The binder covers a largely helical surface of a HEAT repeat domain-containing protein from Neisseriaceae, where acidic and basic side chains lie among aromatic and aliphatic ones. It is a 75-residue minibinder that meets this surface mainly through its first and third helices and the loop after the third. All structures and binding outcomes here are computed, and none has been measured.

Target sequence: MKKPMDFAQTNLLLEQYINGTLQKYDLLFCLFGGNGREVPPQERSRFLLEYLHRVTETQNGGGAEYAVILHEVLSCKDPQTLAAFQKLLAQDWHERHEDIVTLLAECPSESSLPHLVKAFAFDPPYADRYPLQKKIMWAVYRIAAGGRRGAEILQPLAKSAAPELQKEFRQFASNIVAKP

Starting binder: MRSYRYKRRRRWRRRLDSLTLEEAADFARTVDRAALSDEDRAALREVLEEVLREYSALVDDDDPDLQRFRAGVRA

Predicted complex (target, then binder):
């Protein structure tokens, strides 16, 4: 059995990776003793879930950013890690809501849709809400098969949409049906 | 992707994210790419392509701001 995830070590390694002093291959080697792509998916997911649990437990805002990066590096695709990010999206102690929405759009699952709808109303204290709402529209587009469901999901949100999105909302309903 | 490009892509993405489509089109046409480092230029190109893909899904193909943005991204 592998040892528990070392939170302090992982944070140090991720900082080095982000700053460019550590390459992806070396990061994965330090985390797992080998290429992370060759580590079984279950082990990659377990590692990320342990990391996310610690981030959430300590309300570590910087850790939210590192968790998004770690998800990309590990190429996790399982429902459990996705659900952990859906939960993190609802939390207000970090500043990574836009990054999490992008992550959910790149890993499309209908289970994300209720969480994205709830996040549409979030008014971040650290930024204008326009970029977050725009990214949620894109995420719903990516996830909702057939287009019509995406329009049905987004239509009730129009009253809460930032003024900058008014044109895009009108055009989106027209386009989501026409664009696959 | 390389680690240091991640930070540069993130900075460019944040800048584009704060803009409306009209502002993004103006930015894409006016940014002096020759004044950028190779790393910044590559990161900017990737980000502009991503943002263009997202707007192309949300906005009418004949929208004049989208057309201006697309032209600027390809410049």
């Amino acid at each position: 059995m592998k040892k528990p995830m070392d939170f302090a070590q992982t944070n140090l390694l991720l900082e080095q990776y982000i700053n460019g002093t550590l390459q992806k291959y070396d990061l994965l080697f330090c985390l797992f003793g080998g290429n992370g792509r060759e580590v079984p998916p279950q082990e990659r997911s377990r590692f990320l879930l342990e990391y996310l649990h610690r981030v959430t437990e300590t309300q570590n805002g910087g850790g939210a950013e590192y968790a998004v990066i770690l998800h990309e590096v590990l190429s996790c695709k399982d429902p459990q890690t996705l659900a952990a990010f859906q939960k993190l999206l609802a939390q207000d102690w970090h500043e990574r809501h836009e990054d999490i929405v992008t992550l959910l759009a790149e890993c499309p699952s209908e289970s994300s849709l209720p969480h994205l709808v709830k996040a549409f109303a979030f008014d971040p204290p650290y930024a204008d809400r326009y970029p977050l709402q725009k990214k949620i529209m894109w995420a719903v587009y990516r996830i909702a098969a057939g287009g019509r469901r995406g329009a049905e999901i987004l239509q009730p949100l129009a009253k809460s949409a930032a003024p900058e999105l008014q044109k895009e909302f009108r055009q989106f309903a027209s386009n989501i049906v026409a664009k696959p | 992707m390389r680690s240091y490009r991640y930070k540069r892509r993130r900075r460019w993405r944040r800048r584009l994210d704060s803009l409306t489509l009209e502002e993004a089109a103006d930015f894409a046409r006016t940014v002096d790419r020759a004044a950028l480092s190779d790393e910044d230029r590559a990161a900017l190109r990737e980000v502009l392509e991503e943002v263009l893909r997202e707007y192309s899904a949300l906005v009418d193909d004949d929208d004049p701001d989208l057309q201006r943005f697309r032209a600027g991204v390809r410049a």

Each design is made from the best so far, called the current lead, and compared with it.

Consider K7Y, in the binder's first helix, where the lysine hydrogen-bonds to target N19. Relative to the starting binder, predicted affinity is lowered. The variant cannot be placed reliably on the target, so losing the lysine's charge or hydrogen bond is only a possible cause.

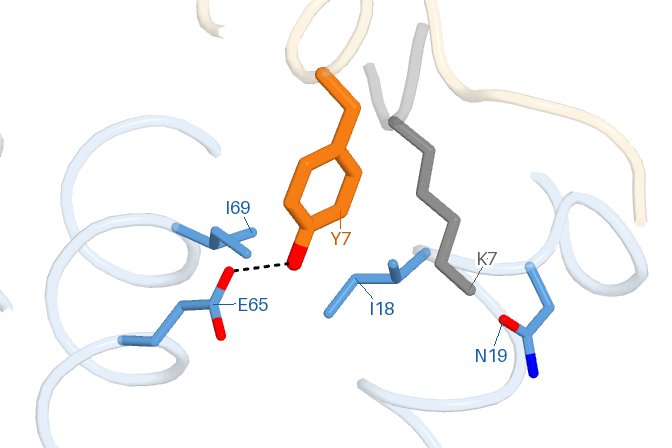
K7Y, with the old side chain in gray, the new one in orange, and target I18, N19, E65 and I69 in blue. The close-ups each come from a single predicted structure, whose polar contacts are dashed; the description keeps to bonds found in a majority of the models.

The next design pairs K7W, at that same lysine, with D17Q. Binder D17 forms a salt bridge with target K135 but lies near the like-charged E98. Of the two, the current lead and this variant, neither is predicted to bind better, so the lead stays. W7 rests against target I18 and I69 and hydrogen-bonds to the I18 backbone, while Q17 touches K135 and makes a backbone hydrogen bond to K134. New packing and reduced repulsion may offset the lost salt bridge.

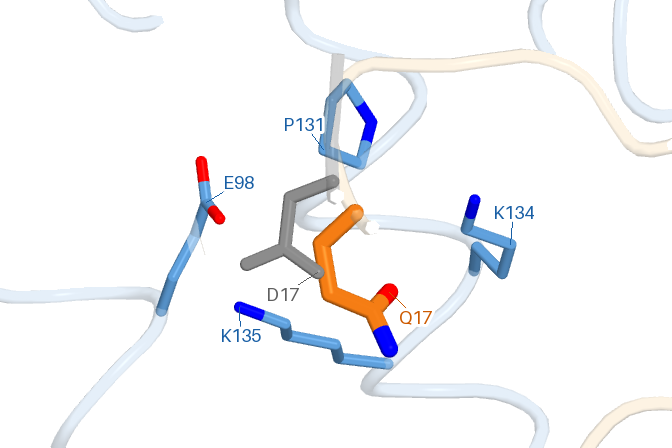
D17Q beside target E98, P131, K134 and K135.

Binder Y6 lies against target I69, and L58, in the third helix, against target F172. With Y6H and L58I applied, binding is expected to be reduced. No trustworthy model of the complex emerges, and neither change can be blamed individually.

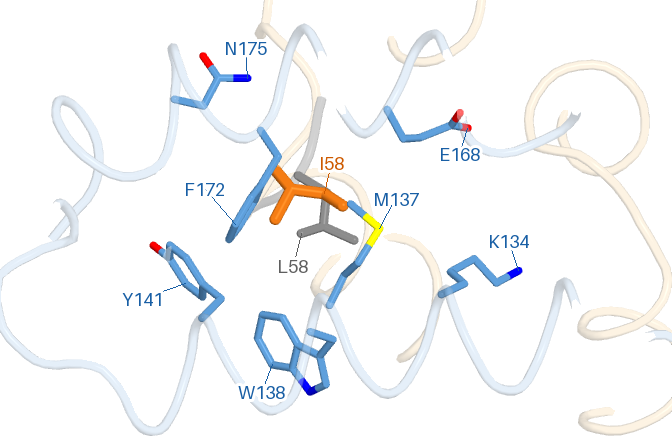
L58I, overlaid on the earlier design's pose, among target M137, W138, Y141 and F172.

Binder Y4 grazes target G20, while D61, in the loop after the third helix, pairs with target K179. If the binder undergoes Y4E and D61Q, its complex is predicted to form less readily. Neither new residue holds a lasting contact, and binder S56 and V59 lose backbone hydrogen bonds, although L58 gains packing. Removing the salt bridge may loosen the loop, but Y4E could also contribute.

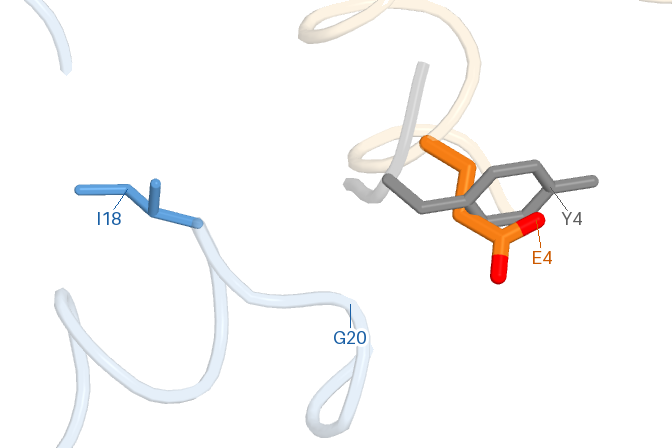
Y4E near target I18 and G20.

K7R again replaces the lysine that bonds to target N19. Due to this change, the modelled interaction is reinforced, and the design becomes the current lead. R7 forms salt bridges with target E15 and E65 and leans on I18. Unlike tyrosine or tryptophan, arginine keeps the positive charge, and its longer reach and broad guanidinium group probably span these acids better than lysine can.

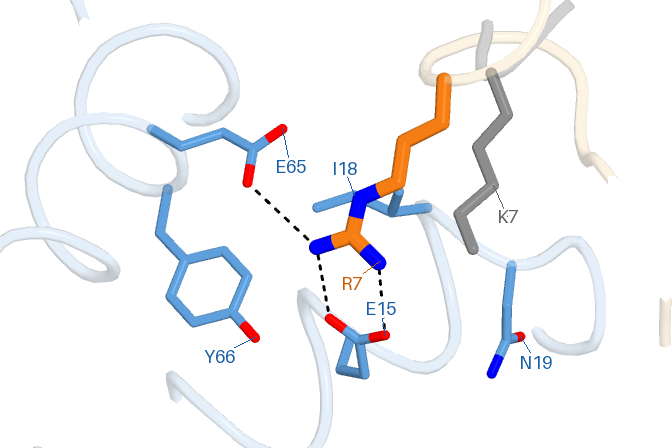
K7R among target E15, I18, N19, E65 and Y66.

Consider L58S. In the current lead, the leucine nestles among target M137, W138, E168 and F172. Predicted affinity is sharply lowered. Serine hydrogen-bonds to W138, makes a backbone hydrogen bond to N175 and still touches F172, but here these contacts apparently fail to repay the loss of hydrophobic bulk.

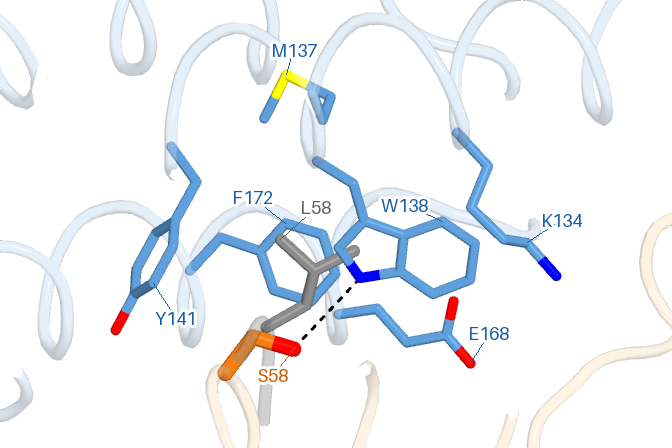
L58S with target M137, W138, E168 and F172.

Another design combines L58S with R5L, changing both that well-packed leucine and a first-helix arginine with no persistent target contact. Of the current lead and this variant, the better predicted binder is the variant, and both changes carry forward. L5 also makes no lasting contact. S58 bonds as before and now meets target Y141, while binder R14, D17 and Y55 gain packing against target P131, K134 and W138, respectively. Since L58S alone fares badly, R5L accounts for the reversal, perhaps by easing charge crowding in an arginine-rich helix. Whether serine beats leucine once L5 is present is untested.

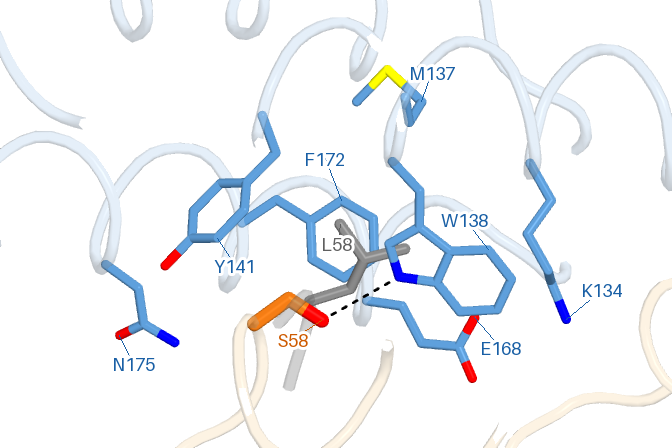
L58S with target W138, Y141, F172 and N175.

Binder S3 sits against target Y17 and hydrogen-bonds to its backbone, while loop residue T20 only skims target Y130, K134, E164 and E168. With S3G and T20F applied, computed binding is greatly reduced. G3 keeps only faint contact, F20 presses on target E164, and binder L21 loses its backbone hydrogen bond to E168. A bulky ring may suit this charged patch poorly, though the design does not separate the changes.

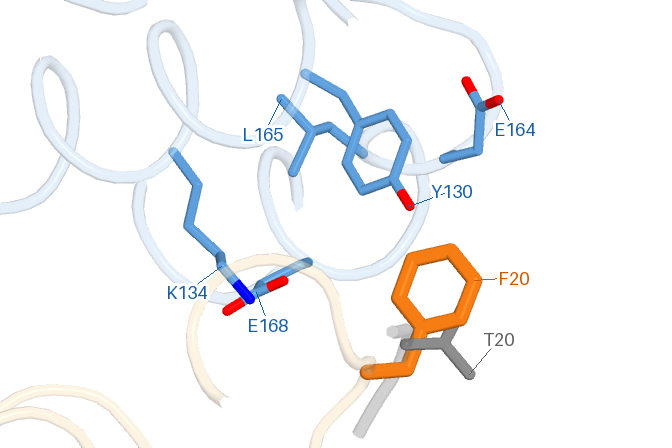
T20F beside target Y130, K134, E164 and E168.

S3G, removing the same serine from beside target Y17, now comes with R11D, at a first-helix position without a stable target partner. If the binder undergoes both, its complex is expected to form more readily, making this the current lead. G3 merely brushes Y17 and I18, and D11 finds no partner, so contacts do not explain the gain. An acid among so many arginines might stabilize the helix. The result also casts suspicion on T20F in the previous design.

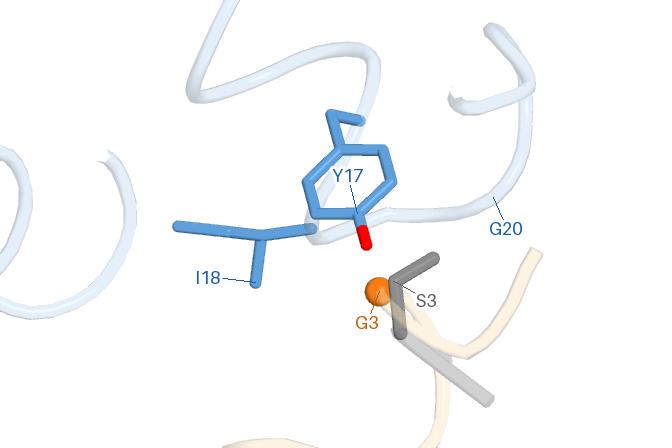
S3G near target Y17, I18 and G20.

Binder E54, in the third helix, lies against target W138, and loop residue D63 hydrogen-bonds to target Q171. Due to E54V and D63N, the predicted interaction is undermined. V54 still meets W138, but N63 lets go of Q171, and binder S58 loses its hold on W138 and Y141. These losses seem to outweigh new contacts along the first helix.

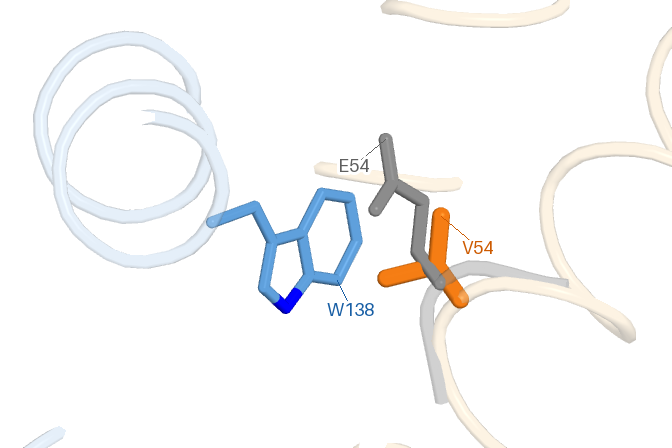
E54V beside target W138.

Consider R2F with L16A, at opposite ends of the first helix, where the old residues scarcely reach target Y17 and K134, respectively. Relative to the current lead, modelled affinity is lowered. The replacements are just as peripheral, yet binder L21 loses its bond to target E168, and S58 its contacts with W138 and Y141. The effect may be indirect, through a shift in how the binder sits.

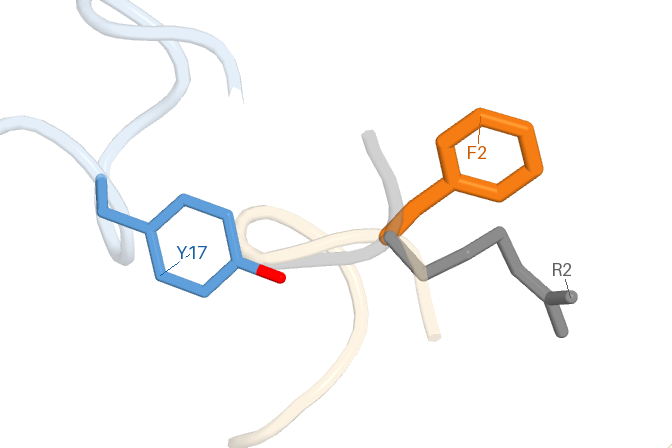
R2F near target Y17.

L21F alters the second-helix residue that makes a backbone hydrogen bond to target E168. Of the current lead and this variant, the lead is computed to bind better. F21 only brushes target K134 and E168, and the bond disappears, along with hydrogen bonds from binder D17 and Y55 to K134 and from S58 to W138. The larger ring probably disturbs the fit of the surrounding helices.

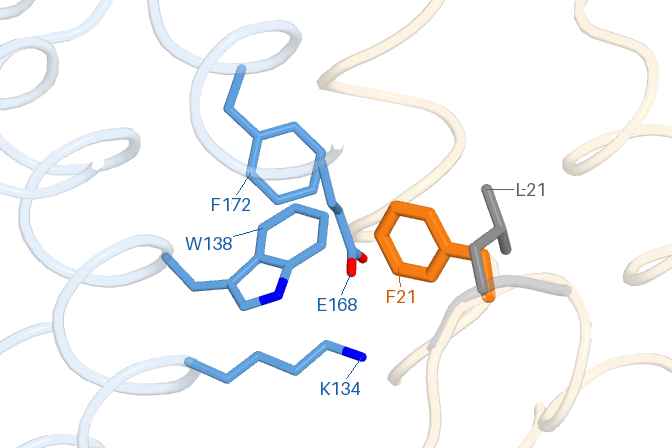
L21F with target K134, W138, E168 and F172.

Binder S18 lightly touches target Y130 and P131, and loop residue V59 rests on target Q171 and F172. With S18N and V59A applied, binding is predicted to be much reduced. N18 gains packing against P131, but A59 hardly reaches the target, and binder D17 no longer packs against K135. Losing valine's branched surface is a plausible cause, although S18N may share responsibility.

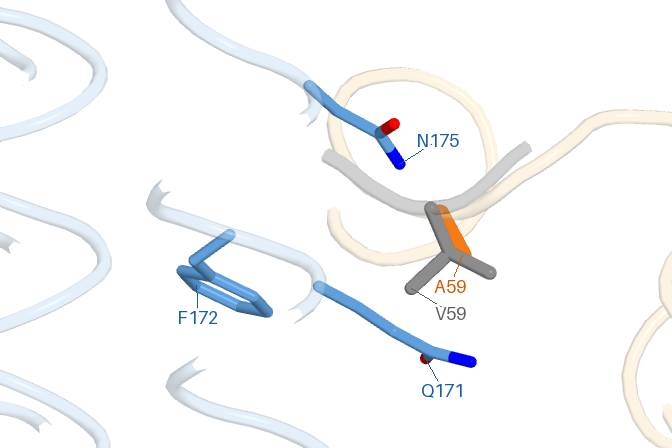
V59A beside target Q171, F172 and N175.

Binder Y6 now lies against target E65 and I69 and hydrogen-bonds to D99, while E54 meets target W138. If the binder undergoes Y6I and E54D, its complex is expected to form about as readily, and the current lead is kept. I6 retains only I69, while D54 stays against W138 and adds a backbone hydrogen bond to it. Elsewhere, binder R10 gains packing on E65 and D63 loses its bond to Q171, so gains and losses may cancel.

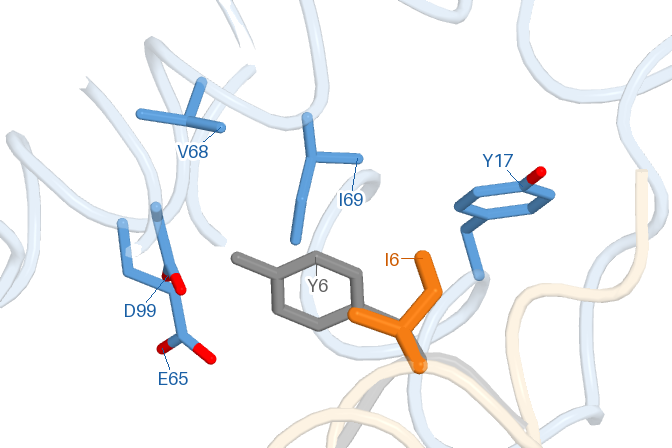
Y6I among target Y17, E65, V68, I69 and D99.

Binder loop residue D60 hydrogen-bonds to target N175 and has a backbone hydrogen bond with Q171. Under D60N, the modelled interaction is essentially undisturbed, and the change is not kept. N60 makes only glancing contact with both residues, suggesting that those bonds add little, perhaps because water competes for them.

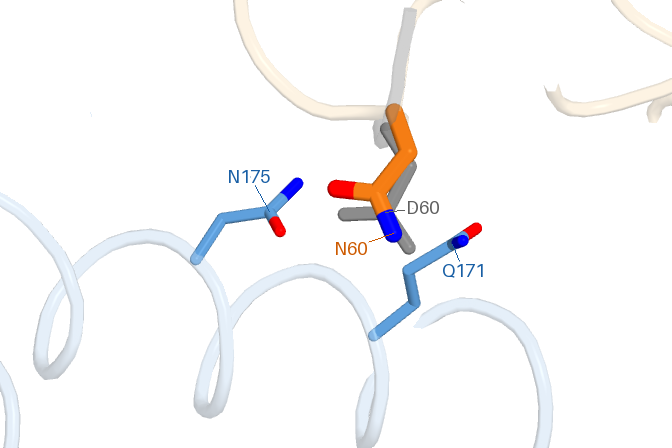
D60N near target Q171 and N175.

Consider R13F, which replaces a first-helix arginine lying close to the similarly charged target K135. Predicted affinity is lowered relative to the current lead. The repulsion is gone, but F13 scarcely meets K135, binder S58 loses its bond to W138, and V59 comes away from F172. Relieving one unfavorable pairing apparently costs more elsewhere.

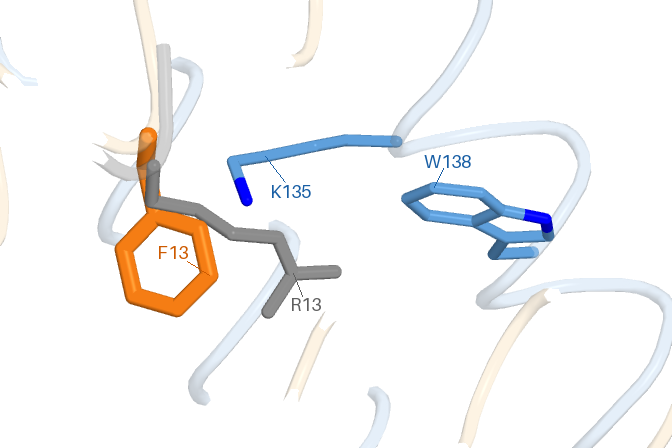
R13F beside target K135 and W138.

The best design overall carries S3G, R5L, K7R, R11D and L58S. It is predicted to bind far better than the starting binder, with a confidently modelled interface.

Final binder: MRGYLYRRRRDWRRRLDSLTLEEAADFARTVDRAALSDEDRAALREVLEEVLREYSASVDDDDPDLQRFRAGVRA

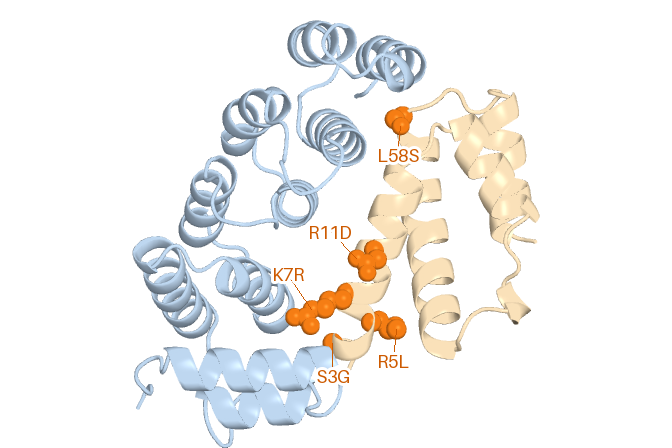
The whole final complex, with the target in pale blue, the binder in pale orange and side chains that differ from the start as orange spheres.

Against this target, the predictions favor a first helix that offers arginines to the acidic patch. The clearest case is binder R7, bridging target E15 and E65. Alongside it, R10 pairs with target E65 and D99, R14 with E98, and the acidic D17 with K135, while position 6 supplies a hydrophobic surface to I69. Less positive charge at binder positions 5 and 11, away from the interface, also appears helpful, though each change is tested only with a partner.

At the target's aromatic patch of W138, Y141 and F172, the predictions favor an acid at binder position 54, packing from Y55 and V59, and a hydrogen-bonding S58, provided L5 accompanies it. Backbone hydrogen bonds from binder D17 and L19 to target K134, and from L21 to E168, link the two patches. The predictions argue against phenylalanine at binder positions 13 and 21 and probably 20, against tyrosine at 7, and probably against shrinking V59. Several designs with weaker predicted binding lose the bond from S58 to target W138 through changes elsewhere, so each change is best judged across the whole interface.